The target is the HTH-type transcriptional repressor RghR from Pseudomonadota: MSDDNQSQIRQSSLPASEDVDSAIGSALRSLREAQSLTARQLAEQSGISAAMISRIENAQVSPSIATMTALTNALDIPLVSLFRETSSERADFTHVRQGEGIVSTRLVGDHIHHYVNLALHRRRDMNFEAHLITVTQQSAAPPSYVEHGVIFMHVLKGSARYNYGKQQMVLEAGDSLSIDAELSHGINELLTDEFVFLSVQAECRR

The starting design is a minibinder of 73 residues: GIWRLDLKETPEEASFLSVLRFLMAAVDLNGGEPVRVIVDTTGFTEEERRAIYRGVESAIILVLRFIQRRRRQ

Folding the sequences together gives this model.
């Protein structure tokens, strides 16, 4: 067991909430000032009071999702931009080692999907995301989606019946599918106990 | 370990910071082991689910960036 792990753990002992509030406040001020907006001008554009904007910028409150959404919409930036660190680390890469990701298990009634986030880039005019998705349970009412942009899928394991508009096809390991996501699509039926695929989505952001 | 995100609030009341705090705590308490989070949106509308998932994904990316920064130092 290396001493480096202990050193890394001890260096940031501040409560997570205070770290995040400070990061949000600093980012909001920087992004607002980059657009040459006063707090009052951002208040007018966002509907959030200038006093609240000042409190957020000074890390005196923890803003709600609704408040952050209003501010970032007014600044025409993605929500995640408020959580960039103020450090000099500006190279935009993410290295996810095998087993290091956070596995998000999305549960809606009997729908169970496991997502591993592989890549997420949210820029001013584009979103790009990649997930490793595992589906292990057949739903009685499989979801159907209408989204934006293009989705590329590559099947790693198993097989499933897939709907795209009125088309239905079987996807098997090794298969790739590229779709315009604005037509209804989704997994209709698992044909094996497990269906694993890489999903990449790119869309223009408005 | 397996962690369950309790989402009893609407998206207007759901705090991004509470989700982020939950994820950071899970990573810290797992001692560097992989973290598995259950996100149960049973009972929410499709629009509410979409907002929750977007918030959770954003928080995950931020946490992953914090983890990477610690290891580079």
């Amino acid at each position: 067991m290396s001493d480096d792990n202990q050193s890394q753990i001890r260096q940031s002992s501040l409560p997570a909430s205070e770290d995040v509030d400070s990061a949000i406040g600093s980012a909001l001020r920087s992004l607002r000032e980059a657009q040459s907006l006063t707090a009052r001008q951002l208040a007018e554009q966002s509907g959030i009071s200038a006093a609240m904007i000042s409190r957020i910028e000074n890390a005196q409150v923890s803003p709600s999702i609704a408040t952050m959404t209003a501010l970032t919409n007014a600044l025409d930036i993605p929500l995640v931009s408020l959580f960039r660190e103020t450090s000099s680390e500006r190279a935009d890469f993410t290295h996810v080692r095998q087993g290091e990701g956070i596995v998000s298990t999305r549960l809606v009634g009997d729908h169970i999907h496991h997502y591993v986030n592989l890549a997420l880039h949210r820029r001013r005019d584009m979103n790009f995301e990649a997930h490793l998705i595992t589906v292990t349970q057949q739903s009685a009412a499989p979801p159907s989606y209408v989204e934006h942009g293009v989705i590329f899928m590559h099947v790693l394991k198993g097989s499933a019946r897939y709907n795209y508009g009125k088309q239905q096809m079987v996807l098997e390991a090794g298969d790739s599918l590229s779709i315009d996501a604005e037509l209804s699509h989704g997994i209709n039926e698992l044909l094996t106990d497990e269906f694993v695929f890489l999903s990449v989505q790119a869309e223009c952001r408005r | 370990g397996i962690w369950r995100l309790d989402l009893k609030e609407t998206p207007e009341e759901a705090s991004f910071l509470s989700v982020l705090r939950f994820l950071m705590a899970a990573v810290d308490l797992n001692g560097g082991e992989p973290v598995r989070v259950i996100v149960d949106t049973t009972g929410f509308t499709e629009e509410e689910r979409r907002a929750i998932y977007r918030g959770v994904e954003s928080a995950i990316i931020l946490v992953l960036r914090f983890i990477q920064r610690r290891r580079r130092q």

The site spans the target's strand from V103 to V108, further strand residues including N117 to L120, R122, E129 and H131, and a hydrophobic helical patch of I65, L79, V80 and F83. All structures and effects on binding here come from computational prediction, and none is measured. Each variant makes one swap in the binder and is compared with the parent, the best design so far. The first parent is the starting design, which has no reliable placement on the target.

Is the variant with R to I at position 36 predicted to bind more strongly? No, it appears to bind more weakly. The swap replaces a long, positive side chain on the binder's second strand with a branched hydrophobic one. Neither design docks convincingly, so contacts cannot explain the decline.

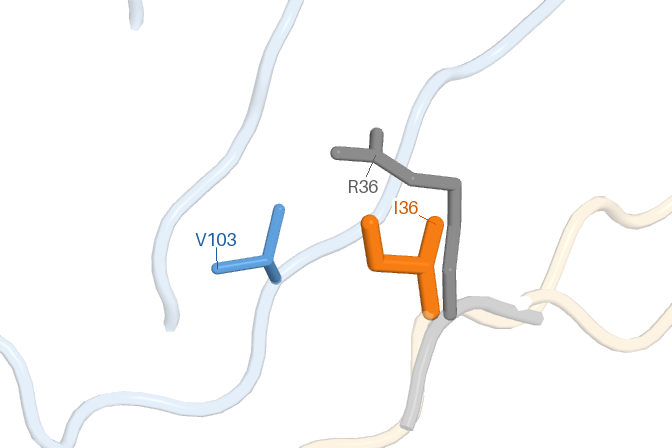
R to I at position 36 near target V103, with the old binder laid onto the new pose, the old side chain gray, the new one orange and target residues blue. Dashes in these pictures mark polar contacts in a single prediction; the description keeps to bonds found in a majority of the models.

What is the predicted consequence of R to V at position 36? Reduced binding, so the starting design stays the parent. Again there is no dependable pose to inspect. Valine and isoleucine both generally suit strands, which suggests that this position prefers length or charge to a branched hydrocarbon.

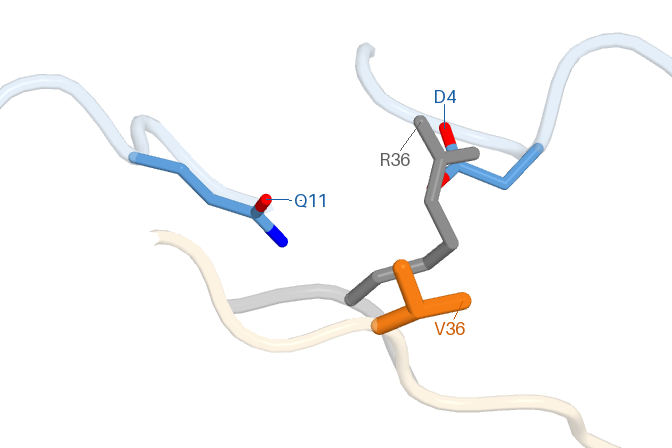
R to V at position 36, with target D4 and Q11 and the old binder laid onto the new pose.

Does I to M at position 61 weaken or strengthen the modelled association? It strengthens it, and this variant becomes the parent. The binder now takes a definite pose, with M61 on its second helix resting against target T94, N117, A119 and L120. Methionine is unbranched and flexible, so it plausibly reaches into this partly hydrophobic surface better than isoleucine can.

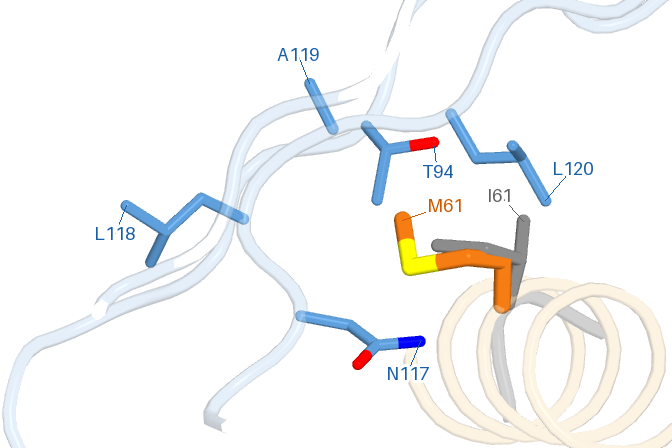
I to M at position 61, with target T94, N117, L118, A119 and L120.

Should I expect T to M at position 41 to boost binding? No, expect a steep decline. In the parent, the binder's loop residue T41 forms a backbone-to-backbone hydrogen bond with target L107, whereas the variant cannot be placed reliably. Methionine has the same backbone atoms, so the small, polar threonine may be needed to hold the loop in a shape that allows the bond.

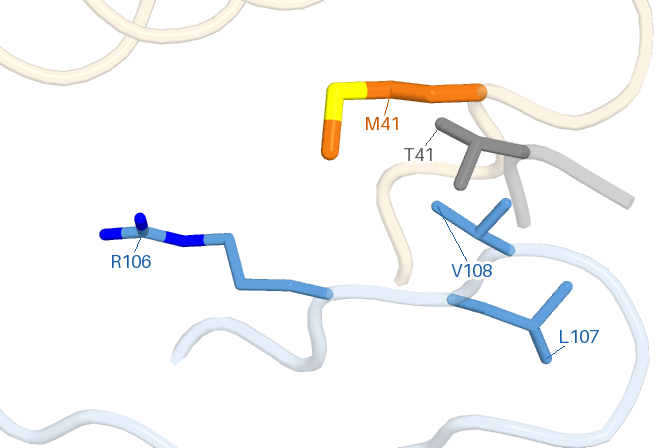
T to M at position 41, with target R106, L107 and V108.

Where does the variant with L to H at position 62 stand relative to the parent? Behind it in predicted binding. L62, on the binder's second helix, lies against target F83, and with histidine the pose becomes uncertain. A polar ring is probably a poorer partner than leucine for this hydrophobic patch.

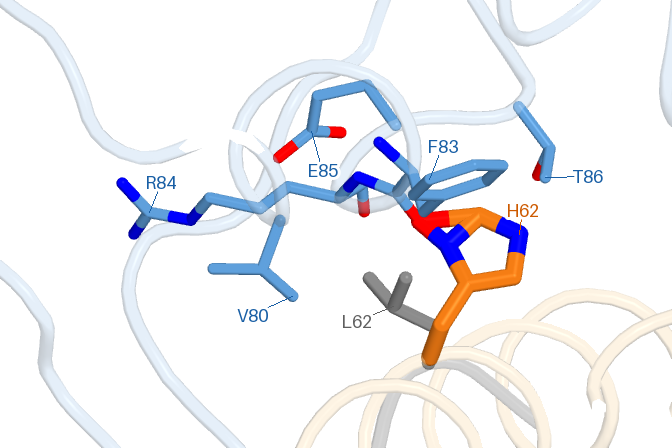
L to H at position 62, with target V80, F83, R84, E85 and T86.

Is the variant with E to D at position 57 predicted to bind more strongly? Yes, far more strongly, and it becomes the parent. On the binder's second helix, E57 forms a salt bridge with target R106 and a hydrogen bond to H131, while lying near the like charge of E129. D57 keeps all of this and adds a hydrogen bond to target N117, so the shorter acid seems to fit this polar cluster better.

Elsewhere, binder I38 loses its packing against target L107, and binder R71 is no longer close to target R97, which may ease a repulsion.

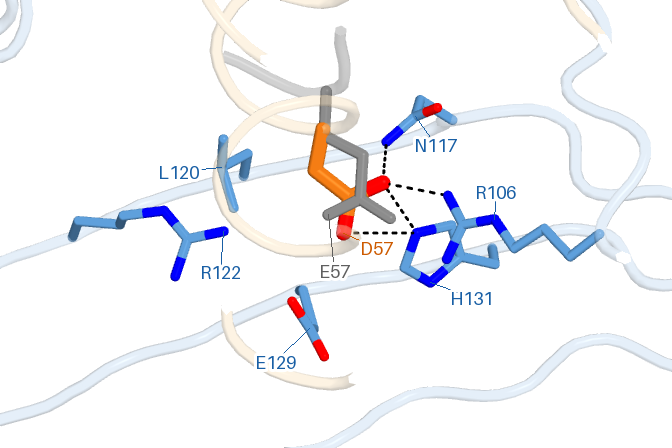
E to D at position 57, with target R106, N117, L120, R122, E129 and H131.

What does I to M at position 38 mean for predicted binding? It is essentially unaltered, and the parent stays. I38, on the binder's second strand, only grazes target T105 and L107, while M38 packs against T105. The pose shifts, bringing binder V63 onto target I102 and binder F66 onto target V20, but the extra contact brings no clear benefit.

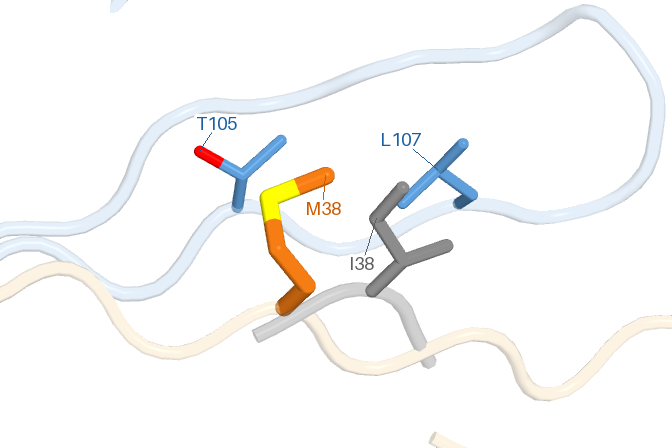
I to M at position 38, with target T105 and L107.

Does E to Q at position 13 weaken or strengthen the modelled association? It does neither. E13, on the binder's first helix, just brushes target L79, and its neutral counterpart makes no lasting contact, so the charge seems dispensable. As the pose moves, binder I38, V63 and F66 gain packing against target L107, I102 and V20 respectively, while binder L23 leaves target I102.

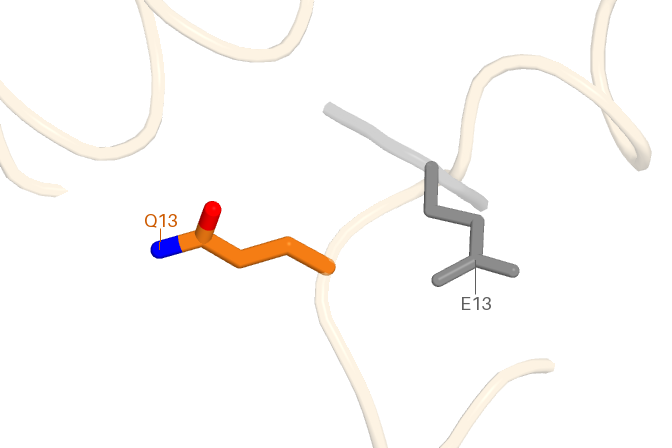
E to Q at position 13, with the old binder laid onto the new pose and no target residue near enough to draw.

Should I expect L to P at position 23 to boost binding? No, expect a large drop. In the parent, L23 sits in the binder's first helix against target I102, and the variant has no trustworthy pose. Proline lacks the backbone hydrogen-bond donor that a helix needs, so the damage probably extends to the binder's own fold.

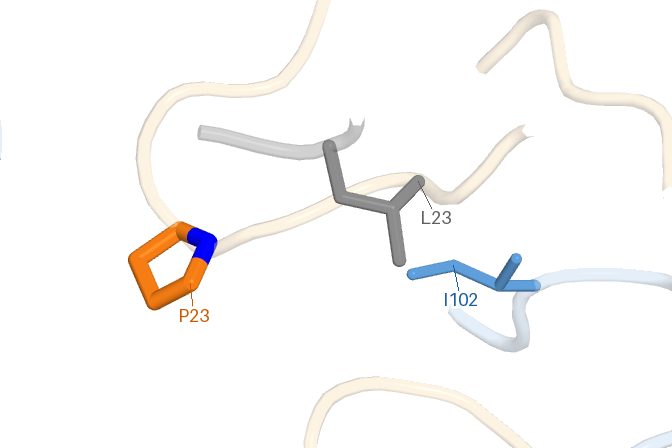
L to P at position 23 near target I102, with the variant laid onto the earlier design's pose.

Where does S to E at position 58 leave the binder relative to the parent? About level in predicted binding, so the swap is not kept. Binder S58 hydrogen-bonds to target R122, whereas glutamate forms a salt bridge with it and leans on target L120. Binder V63 also replaces L23 against target I102. An exposed salt bridge may offer little over a hydrogen bond once the cost of shedding water is paid.

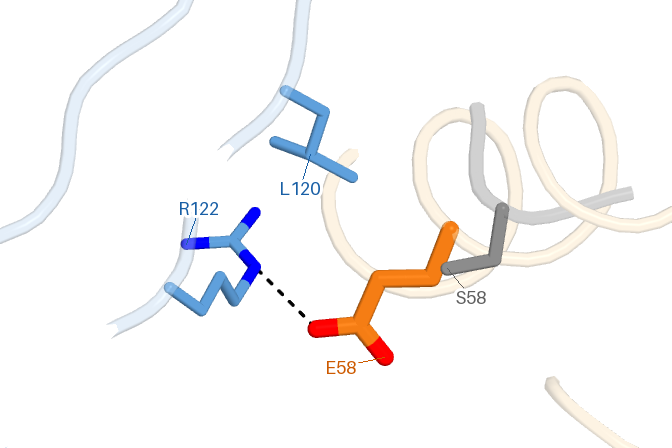
S to E at position 58, with target L120 and R122.

Is the variant with R to K at position 36 predicted to bind more strongly? No, it appears comparable, and arginine stays. Both side chains lie against target V103. In a shifted pose, binder L17 meets target F83, binder V63 meets target I102, and binder R70 forms a salt bridge with target D19. Lysine's showing fits a preference for a long, positive side chain, although isoleucine and valine were judged against a different parent.

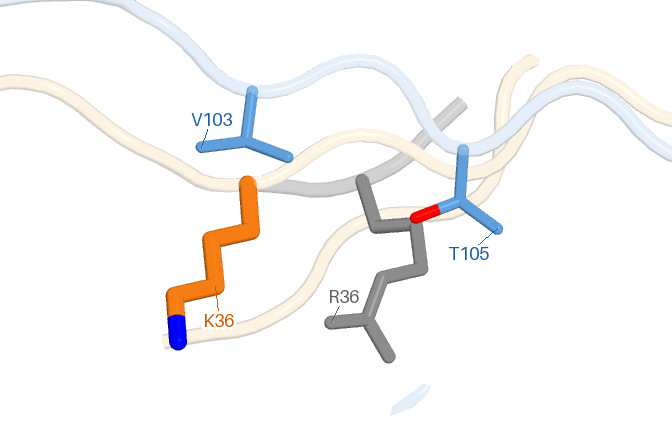
R to K at position 36, with target V103 and T105.

What is the computed consequence of F to Q at position 22? Greatly enhanced binding, and this variant becomes the parent. Neither side chain, on the binder's first helix, touches the target consistently, so direct contacts do not explain the gain. Elsewhere, binder P34, I38 and V63 gain packing against target E100, L107 and I102 respectively, and binder L23 loses its contact with I102. Replacing a bulky aromatic ring with a polar, helix-friendly side chain may change how the binder's own fold settles.

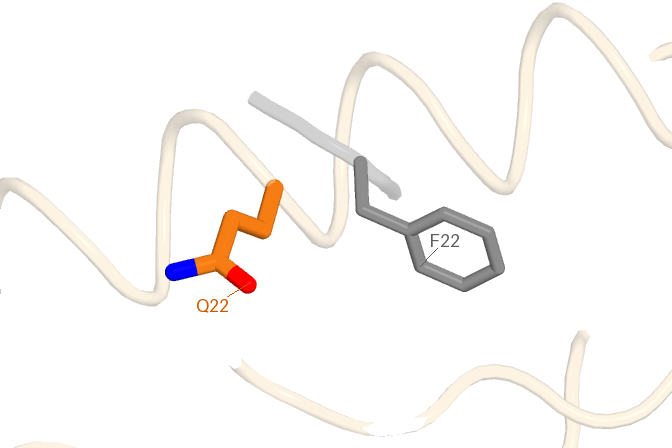
F to Q at position 22, with no target residue near enough to draw.

Does D to K at position 57 weaken or strengthen the predicted association? It weakens it sharply. Lysine packs against target E129 and forms a salt bridge with it, but gives up aspartate's links to target R106, N117 and H131. New contacts arise too: a salt bridge from binder E12 to target R122, and backbone hydrogen bonds from binder V35 to target V103 and from binder R54 to target R122. These evidently fail to compensate, suggesting that aspartate's network is worth much more than relieving the repulsion with target E129.

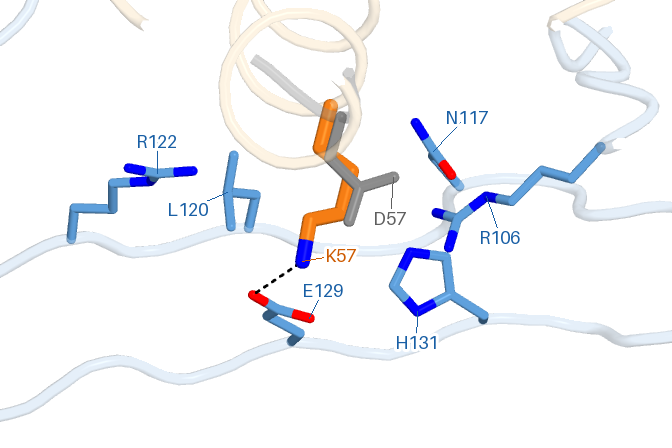
D to K at position 57, with target R106, N117, L120, R122, E129 and H131.

Should I expect F to M at position 66 to boost binding? No, expect no real change. F66, on the binder's second helix, rests on target P15, while methionine rests on target D19, and binder M24 picks up target V20. One peripheral contact seems to serve about as well as another.

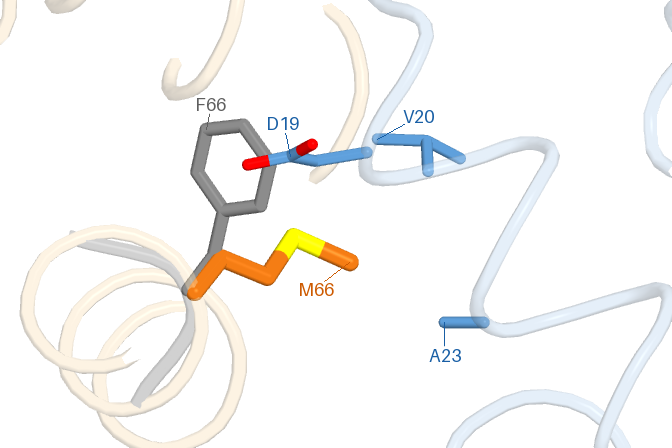
F to M at position 66, with target D19, V20 and A23 and the old binder laid onto the new pose.

Where does the variant with E to H at position 13 stand relative to the parent? Level with it in computed binding. In this parent, binder E13 only skims target P78 and V80. The pose shifts and histidine finds no steady partner, so little appears to be lost or gained.

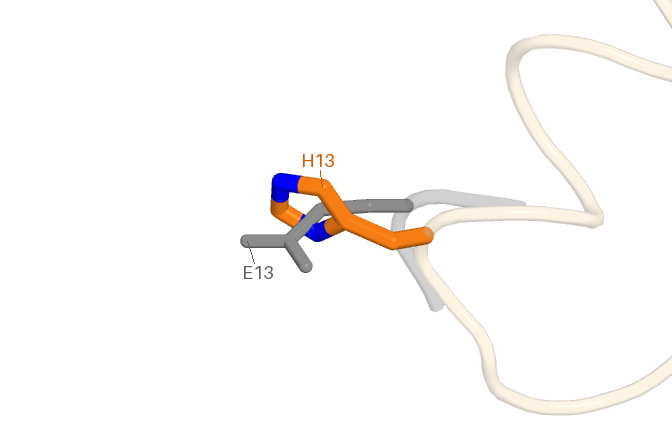
E to H at position 13, with the old binder laid onto the new pose and no target residue near enough to draw.

Is the variant with E to D at position 13 predicted to bind more strongly? No, it appears comparable. The shorter acid loses the faint contact with target P78 and V80, and the pose again moves. With glutamine, histidine and aspartate all tolerated, this position probably lies outside the working interface.

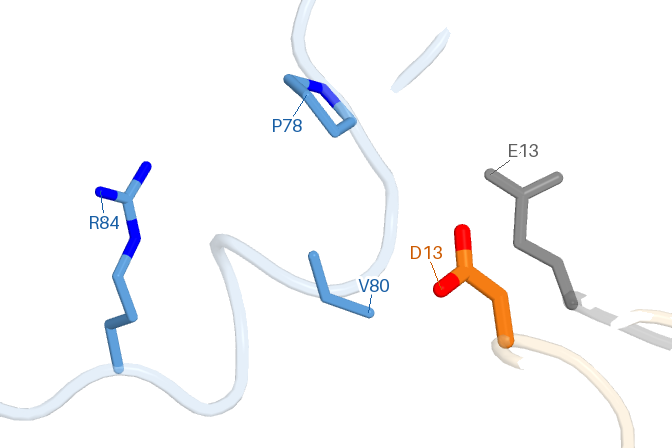
E to D at position 13, with target P78, V80 and R84.

What does I to N at position 38 do to predicted binding? It reduces it. Binder I38 now packs against target L107, whereas asparagine hardly reaches target T105. The pose shifts, with binder P34 coming away from target E100 and binder V39 from target R106. Since methionine is tolerated in an earlier parent, the likely problem is a short, polar side chain that suits neither the strand nor the leucine opposite.

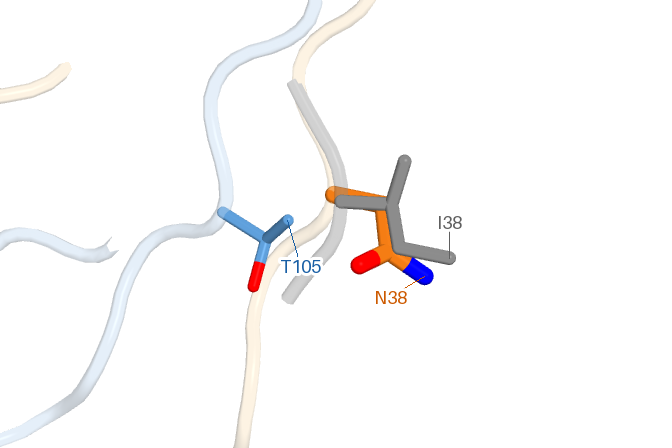
I to N at position 38, with target T105 and the old binder laid onto the new pose.

Does F to R at position 66 weaken or strengthen the modelled association? It does neither, and the parent stays. The ring's packing against target P15 gives way to a glancing contact between arginine and target E85. As with methionine, this suggests that the aromatic contact contributes little.

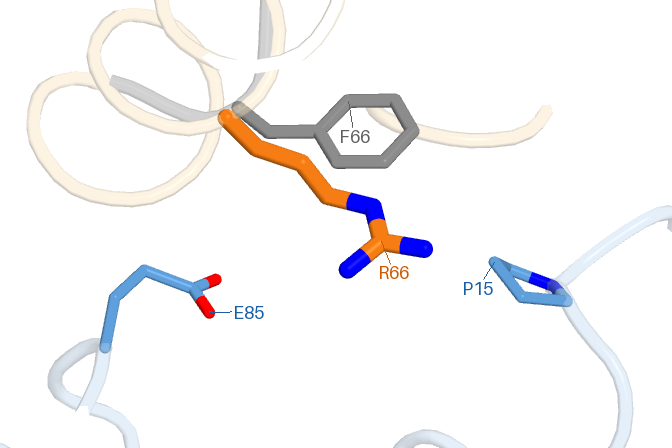
F to R at position 66, with target P15 and E85 and the old binder laid onto the new pose.

The best design overall carries I to M at position 61, E to D at position 57 and F to Q at position 22. It has a confidently modelled interface and is predicted to bind far better than the start.

Its sequence is: GIWRLDLKETPEEASFLSVLRQLMAAVDLNGGEPVRVIVDTTGFTEEERRAIYRGVDSAIMLVLRFIQRRRRQ

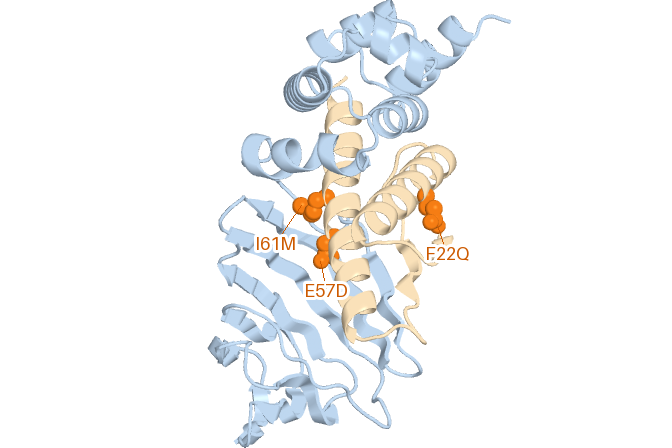
The whole final complex, with the target pale blue, the binder pale orange and the side chains that differ from the start as orange spheres.

The predictions favor a binder that pairs a strand with the target and lays a helix beside it. Binder V37, V39 and T41 make backbone hydrogen bonds along target V103, T105 and L107. This stretch does best with a long, positive side chain at position 36, a hydrophobic one at 38, and threonine at 41, which in the final design also offers its side chain to the backbone of target L107.

On the binder's second helix, the predictions favor a short acid at 57 for target R106, N117 and H131, a flexible hydrophobic side chain at 61 for the surface around target A119 and L120, and leucine at 62 against target F83. From the first helix, binder F16, L17 and L20 help cover the hydrophobic patch, though no variant tests them. Glutamine is strongly preferred to phenylalanine at binder position 22 despite making no steady contact, while positions 13, 58 and 66 tolerate the swaps tried.

The binder changes predicted to hurt, and so to avoid, are lysine at 57, proline in the helix at 23, methionine at 41, branched hydrophobic residues at 36, and polar side chains at 38 or 62.